Q: What surface of the target does this binder cover?

A: A mostly helical patch of a double-stranded DNA-binding domain protein from Nitrososphaeria, where hydrophobic side chains lie among charged ones. The 64-residue minibinder meets it mainly with helix 1, and partly with helix 2.

Q: Here is the target sequence: MDIGGKNLVMDDPDLELIKARKMKKLQEQLAFRERQEQEKAKIRDKNNLELQNQINKQKSDELDSERKFLLHHMYDRGDEVLKLAEQQFPFQTKMIIKRLNELIRFGEISRISGGDLLSVYRSLGMKIRVDTHISISDHGKTISFSDKLRESTSSEQDAE

And the starting binder: SAERLRQLMRAALLVLREMRDEEGSPGAQARFEAAAARVVRELSEEFGEAASIYYHRKLRPELQ

Predicted structure:
């Protein structure tokens, strides 16, 4: 091997070392960019979650204020009916509270009874159960508090 | 009594419109129309044909 023994088409150890250093540097730059993009995505996700939490808290506070305002304008067991409606139809009741609040604020209604609220739900296809007593059935014959009330309203002598 | 009909129907139909708009699917309008017909039918039991007249003349155009 003389001074001109370099193989122009064979691997050159110095060229391969330079390529390896350049490739390693490029890989480090790509890894750095990937980490930066992942960190930006984490910050974006955290900020979006925090914003969503603030929006949710504001919506919850607004609904609570609207509920209290609506309750102030209710009568004839309206508060009991609303509580049952919230337990039985939570999503729909949030919407109904908001609409009723608007109607009161714009002066279209002044007060709303428990019976009125029941009528709204019934017309929407929702039946609010108003049970103040748990009946215990024995042999299929039982007189519950609810049945007692029903008999009073459907009595033959109650034709008024 | 005409005032009470307006109040009850408006409350119910505004809720139905919000449900339609939140769903946003091609079937939402058909479900809204069916539910609105139910509301009109239920209120007609107490208010007679005034419920249908008020819905078709006043509320239906407004809720488009």
């Amino acid at each position: 091997m003389d001074i001109g023994g370099k193989n122009l088409v064979m691997d050159d150890p110095d060229l391969e070392l330079i390529k390896a250093r350049k490739m390693k540097k490029l890989q480090e730059q790509l890894a750095f960019r990937e980490r930066q993009e992942q960190e930006k995505a984490k910050i974006r996700d955290k900020n979006n979650l925090e914003l969503q939490n603030q929006i949710n808290k504001q919506k919850s506070d607004e609904l609570d204020s609207e509920r209290k305002f609506l309750l102030h304008h209710m009568y004839d067991r309206g508060d009991e009916v609303l509580k049952l409606a919230e337990q039985q139809f939570p999503f729909q009741t949030k919407m109904i509270i908001k609409r009723l609040n608007e109607l009161i604020r714009f002066g279209e209604i002044s007060r709303i009874s428990g019976g009125d609220l029941l009528s709204v739900y019934r017309s929407l296809g929702m039946k609010i159960r108003v049970d103040t007593h748990i009946s215990i059935s024995d042999h299929g014959k039982t007189i519950s508090f609810s049945d007692k009330l029903r008999e009073s309203t459907s009595s033959e002598q109650d034709a008024e | 009594s005409a005032e009470r009909l307006r109040q009850l129907m408006r409350a119910a139909l505004l809720v139905l419109r919000e449900m339609r708009d939140e769903e946003g699917s091609p079937g939402a309008q058909a479900r809204f129309e069916a539910a609105a017909a139910r509301v009109v039918r239920e209120l007609s039991e107490e208010f007679g044909e005034a419920a249908s007249i008020y819905y078709h003349r006043k509320l239906r155009p407004e809720l488009q």

How are substitutions in the binder judged?

A: Each trial is compared with the baseline, the best design so far. All structures and effects on binding are computational predictions, not measurements.

Q: Binder Leu8, in helix 1, rests against target Asp116 and Ser119, while Glu22 grazes target Phe91. Should Leu8Lys/Glu22Leu be avoided?

A: Yes, predicted binding drops, and no reliable pose emerges. Burying a charge at position 8 may be costly, but neither substitution is tested alone.

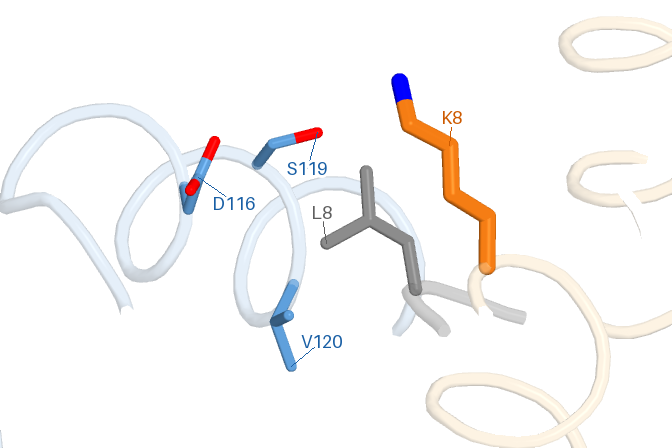
Leu8Lys near target Asp116, Ser119 and Val120, with the old side chain gray, the new one orange and target residues blue. Here and below, any dashes link polar atoms that lie close in one sampled model; the text counts only contacts that most of the models share.

Q: Glu45, in helix 2, has no consistent target contact. Is the Glu45Lys variant worse at binding than the baseline?

A: No, it is predicted to be better, and becomes the baseline. Lysine finds no lasting partner either, so contacts do not explain the gain.

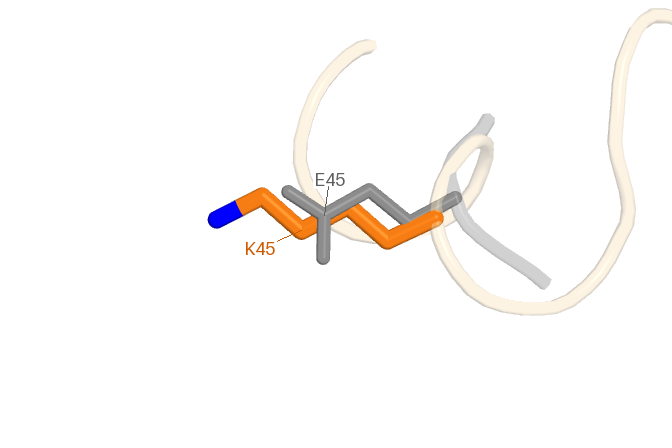
Glu45Lys, with no target residue close enough to draw.

Q: Ala12, in helix 1, sits against target Leu124. Is Ala12Tyr harmful or helpful?

A: Very harmful, by the prediction. The binder cannot be placed with confidence, perhaps because the ring needs far more room than alanine's methyl group.

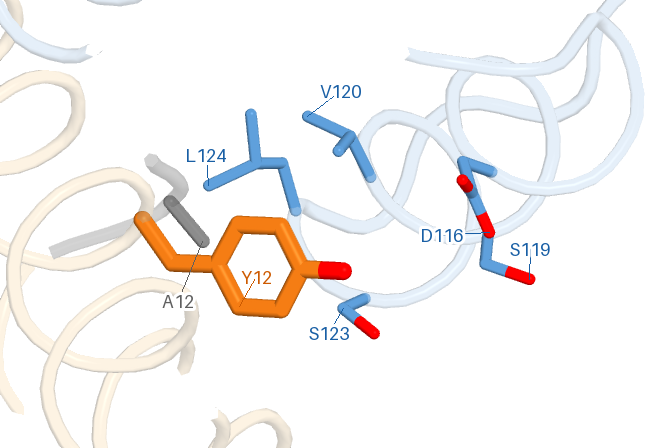
Ala12Tyr with target Ser119, Val120, Ser123 and Leu124.

Q: In helix 1, Arg10 touches target Leu103 and forms a salt bridge with Glu108; binder Glu18 touches target Met95 and pairs with Arg99. Does Arg10Lys/Glu18Asp retain less affinity?

A: No, it is predicted to hold more, and both substitutions are carried forward. Both salt bridges survive. Lys10 also packs against target Glu108, and Asp18 against Arg99 instead of Met95. The shorter side chains may seat these pairs better, although binder Arg17 now lies near the like-charged Arg99. Neither substitution can be credited alone.

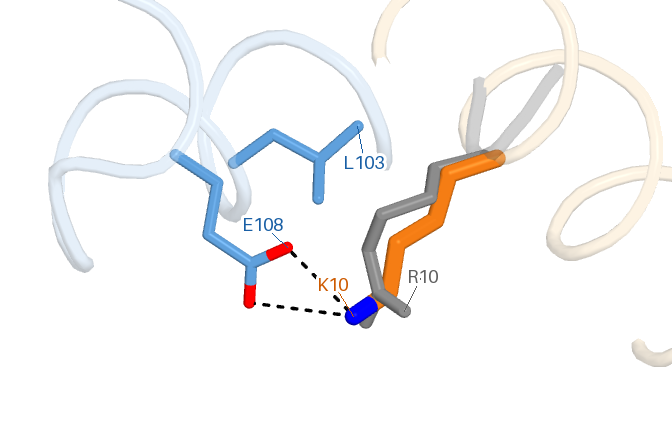
Arg10Lys beside target Leu103 and Glu108.

Q: Binder Asp18 now pairs with target Arg99, and its neighbour Met19 touches target Gln92 and Met95. Is the effect of Asp18Gln/Met19Phe positive, negative, or null?

A: Negative for predicted affinity. Gln18 touches target Met95 and hydrogen-bonds to Arg99, while Phe19 adds target Phe91 to its contacts. Losing the salt bridge may outweigh the extra packing, though the ring could also be responsible.

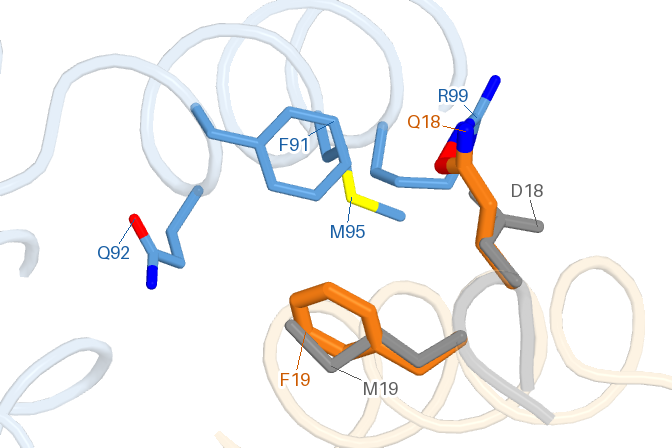
Asp18Gln/Met19Phe with target Phe91, Gln92, Met95 and Arg99.

Q: Leu8 meets target Asp116 and Ser119; Leu14, also in helix 1, meets target Arg99 and Leu103. Which binds more strongly, Leu8Ser/Leu14Tyr or the baseline?

A: The baseline, by a wide predicted margin. The variant has no dependable pose. Serine may remove useful packing, tyrosine may crowd its site, or both.

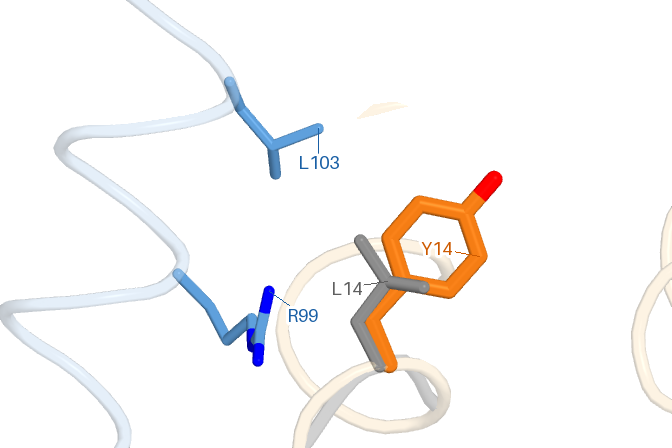
Leu14Tyr, laid onto the earlier design's pose, beside target Arg99 and Leu103.

Q: In helix 1, Arg4 forms a salt bridge with target Asp116, and Leu16 leans on target Leu124. Should Arg4Tyr/Leu16Ile be avoided?

A: Yes, computed binding falls sharply. Tyr4 touches target Ile109 and hydrogen-bonds to Asp116 and the Arg111 backbone, but the charge pair is gone. Ile16 hardly reaches Leu124. Either loss could account for the drop.

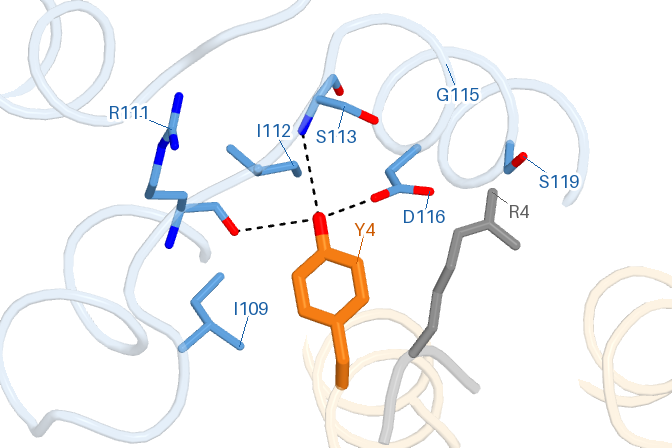
Arg4Tyr with target Ile109, Arg111 and Asp116.

Q: Is Arg4Lys, at that same contact with target Asp116, worse than the baseline?

A: No, it is predicted to be about equivalent, and Arg4 stays. Lysine keeps the salt bridge, suggesting that either positive side chain serves here.

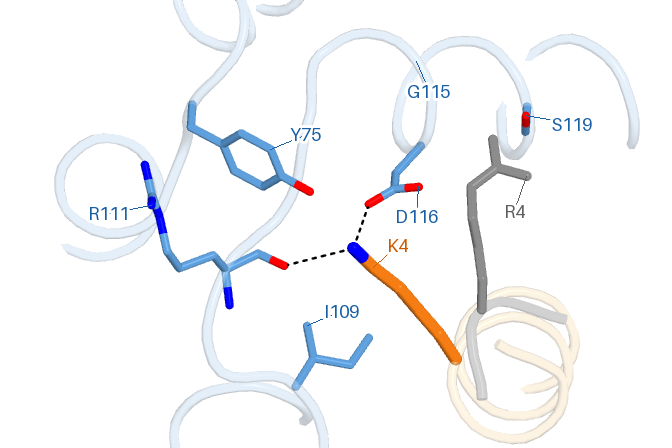
Arg4Lys with target Ile109, Asp116 and Ser119.

Q: Ala11, midway along helix 1, only brushes target Leu100, Leu103 and Val120. Is Ala11Leu harmful or helpful?

A: Very helpful in the prediction, and it joins the baseline. Leu11 packs against those residues and target Arg99. It probably fills a hydrophobic hollow that alanine leaves largely empty, shielding it from water.

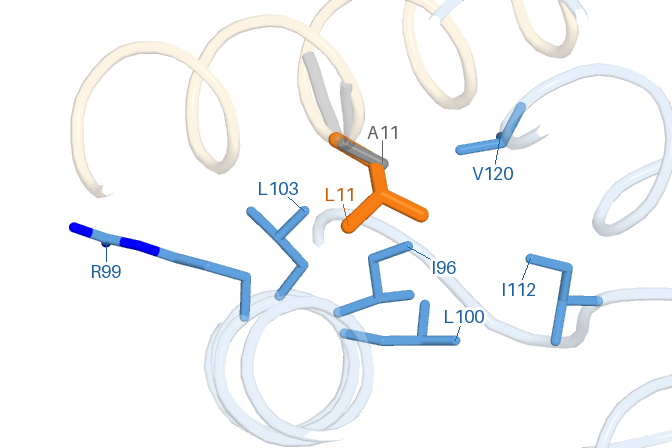
Ala11Leu among target Arg99, Leu100, Leu103 and Val120.

Q: Next door, Ala12 still touches target Leu124. Does Ala12Leu retain less affinity than the new baseline?

A: Yes, far less, as modelled. Leu12 reaches target Val120 and Ser123 as well, but binder Leu8 loses contact with Asp116 and Val120. Together with the tyrosine result, this suggests that bulk here wedges the surfaces apart.

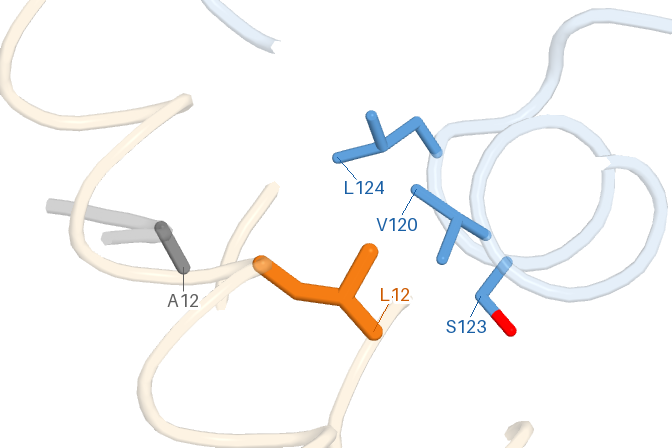
Ala12Leu with target Val120, Ser123 and Leu124.

Q: Glu46, in helix 2, just reaches target Ser119. Is the effect of Glu46Asp positive, negative, or null?

A: Negative, by the prediction. Aspartate keeps the charge but makes no stable target contact. Reach may matter, though so faint a contact is a thin explanation.

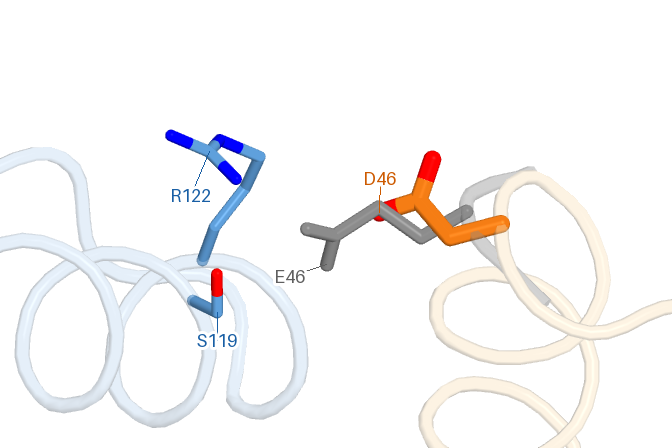
Glu46Asp with target Ser119 and Arg122.

Q: Binder Leu8 now lies against target Asp116 and Val120. How does Leu8Phe rank against the baseline?

A: The baseline is expected to bind much more strongly. Phe8 keeps those contacts and adds target Ser119, while binder Leu14 loses target Leu103. The rigid ring may fit less well, though the contacts alone do not explain so large a drop.

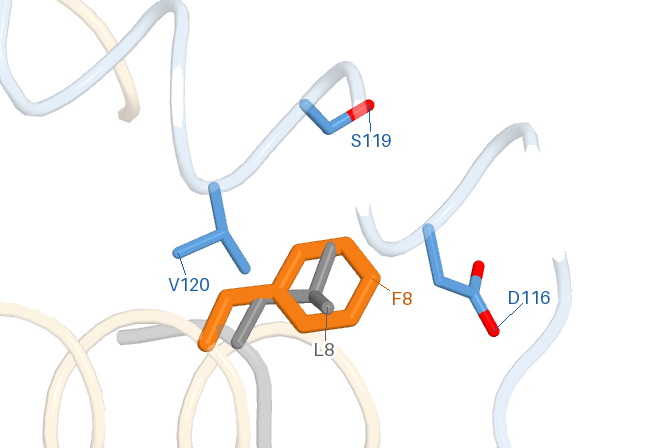
Leu8Phe with target Asp116, Ser119 and Val120.

Q: Gln7, in helix 1, hydrogen-bonds to the backbone of target Glu108 and touches Ile109 in the same loop. Should Gln7Phe be avoided?

A: Not necessarily; it is predicted to be about neutral, and Gln7 stays. Phe7 contacts target Leu100, Leu103, Ile109 and Ile112, so hydrophobic packing plausibly offsets the lost hydrogen bond.

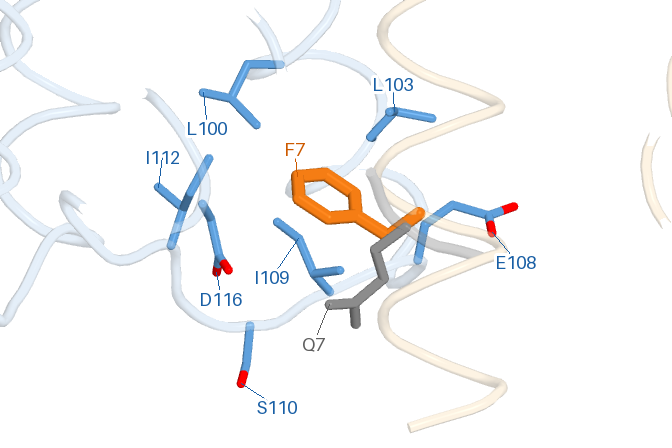
Gln7Phe with target Leu100, Leu103, Glu108, Ile109 and Ile112.

Q: Val15, in helix 1, nestles against target Met95, Ile96 and Arg99, and Leu8 against target Asp116 and Val120. Is Leu8Lys/Val15Leu worse at binding?

A: Yes, it is predicted to be far worse, with no trustworthy pose. Both variants containing Lys8 fare poorly, which casts suspicion on it, but Leu15 may contribute.

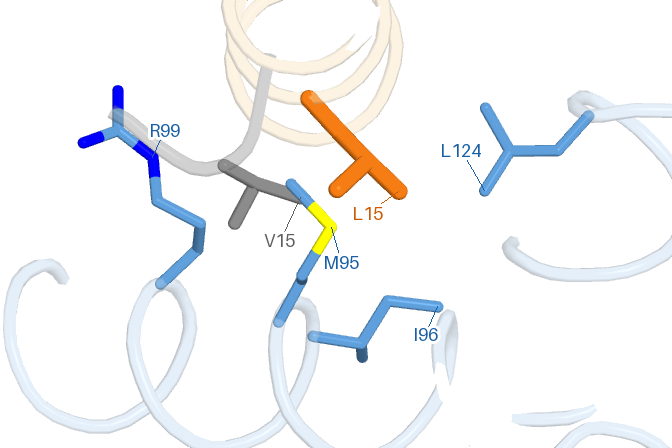
Val15Leu with target Met95, Ile96, Arg99 and Leu124.

Q: Back at binder Glu46 and its light touch on target Ser119, is Glu46Ser harmful or helpful?

A: Apparently harmful to modelled binding. Serine, like aspartate, has no persistent target contact. Both results fit a preference for glutamate's length, but the cause remains unclear.

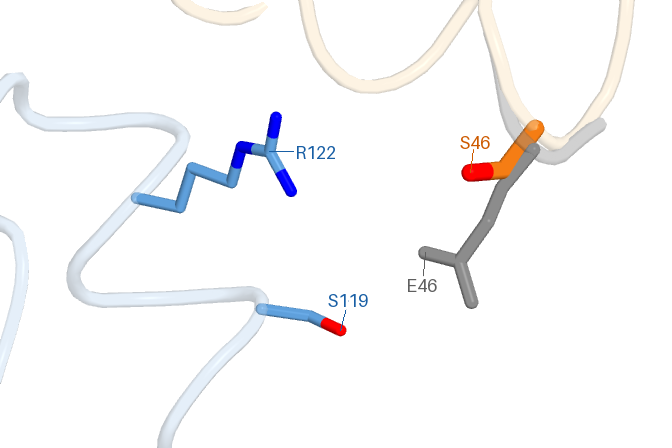
Glu46Ser with target Ser119 and Arg122.

Q: Binder Arg4 packs and pairs with target Asp116, and Met19 touches target Gln92 and Met95. Does Arg4Asn/Met19Val retain less affinity?

A: Yes, it is computed to retain less. Asn4 offers Asp116 only a hydrogen bond, and Val19 keeps only Met95. The missing salt bridge is a plausible cause, though it is not isolated.

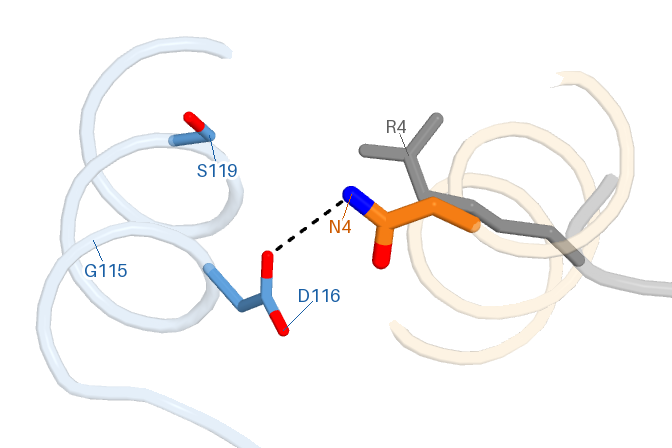
Arg4Asn with target Gly115, Asp116 and Ser119.

Q: Binder Asp18 forms a salt bridge with target Arg99. Is the effect of Asp18Pro positive, negative, or null?

A: Strongly negative in the prediction, and the binder's placement becomes uncertain. Proline removes the charge and lacks the backbone hydrogen that helices use for bonding, so it may also distort helix 1.

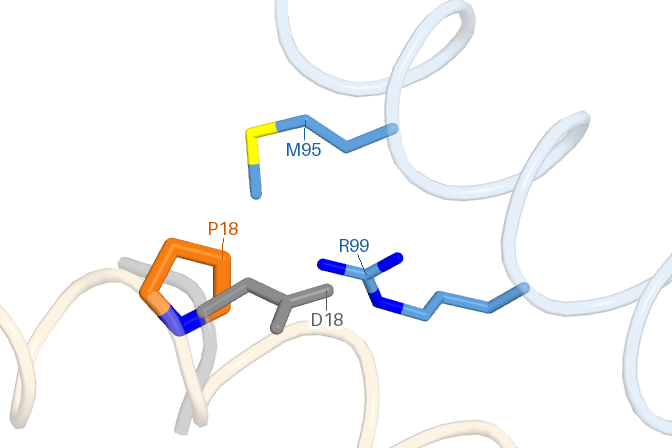
Asp18Pro beside target Met95 and Arg99.

Q: Binder Leu11 contacts target Arg99, Leu100, Leu103 and Val120. Which binds more strongly, Leu11Ser or the baseline?

A: The baseline, by a large computed margin. No convincing pose is found for the variant. Small, polar serine probably leaves the hollow unfilled, consistent with leucine's advantage over alanine.

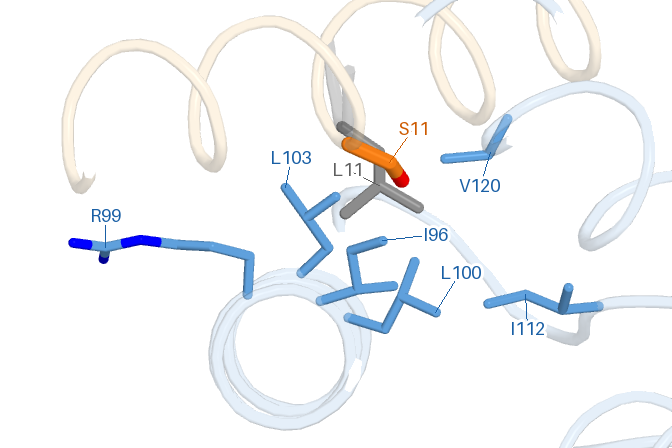
Leu11Ser among target Arg99, Leu100, Leu103 and Val120.

Q: Binder Met19 rests on target Gln92 and Met95. Should Met19Gln be avoided?

A: Not necessarily; predicted binding is about the same, and Met19 stays. Glutamine keeps the Met95 contact and loses Gln92, suggesting that a polar side chain of similar length suffices.

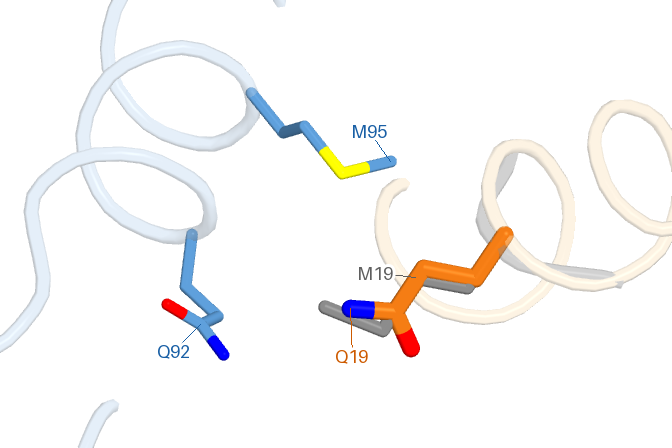
Met19Gln beside target Gln92 and Met95.

Q: Which design is best overall?

A: The one carrying Arg10Lys/Ala11Leu/Glu18Asp/Glu45Lys. It has a confidently modelled interface and is predicted to bind far better than the start.

Its sequence is: SAERLRQLMKLALLVLRDMRDEEGSPGAQARFEAAAARVVRELSKEFGEAASIYYHRKLRPELQ

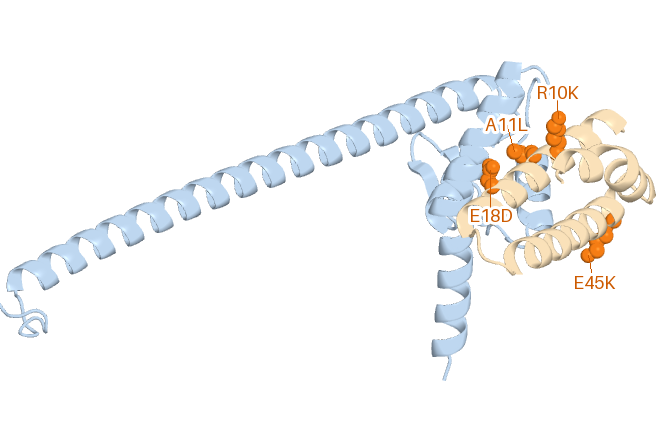
The final complex, with the target pale blue, the binder pale orange and side chains that differ from the start as orange spheres.

Q: What does this target want from a binder?

A: The predictions favor a helix with a closely sized hydrophobic face: leucine at binder position 11 against target Leu100, Leu103 and Val120, leucine at 8, and a small alanine at 12. Binder Leu14, Val15 and Leu16 extend that face, though none is varied alone.

Around it, they favor complementary charges: arginine or lysine at 4 for target Asp116, and Lys10 together with Asp18 for target Glu108 and Arg99. In helix 2 they prefer Lys45 and Glu46, for unclear reasons. Position 7 tolerates phenylalanine, and 19 glutamine.

They disfavor bulk at 12, phenylalanine at 8, small side chains at 11 and proline at 18. On the weaker evidence of paired substitutions, they also argue against polar side chains at 8 and against giving up the salt bridges at 4 and 18.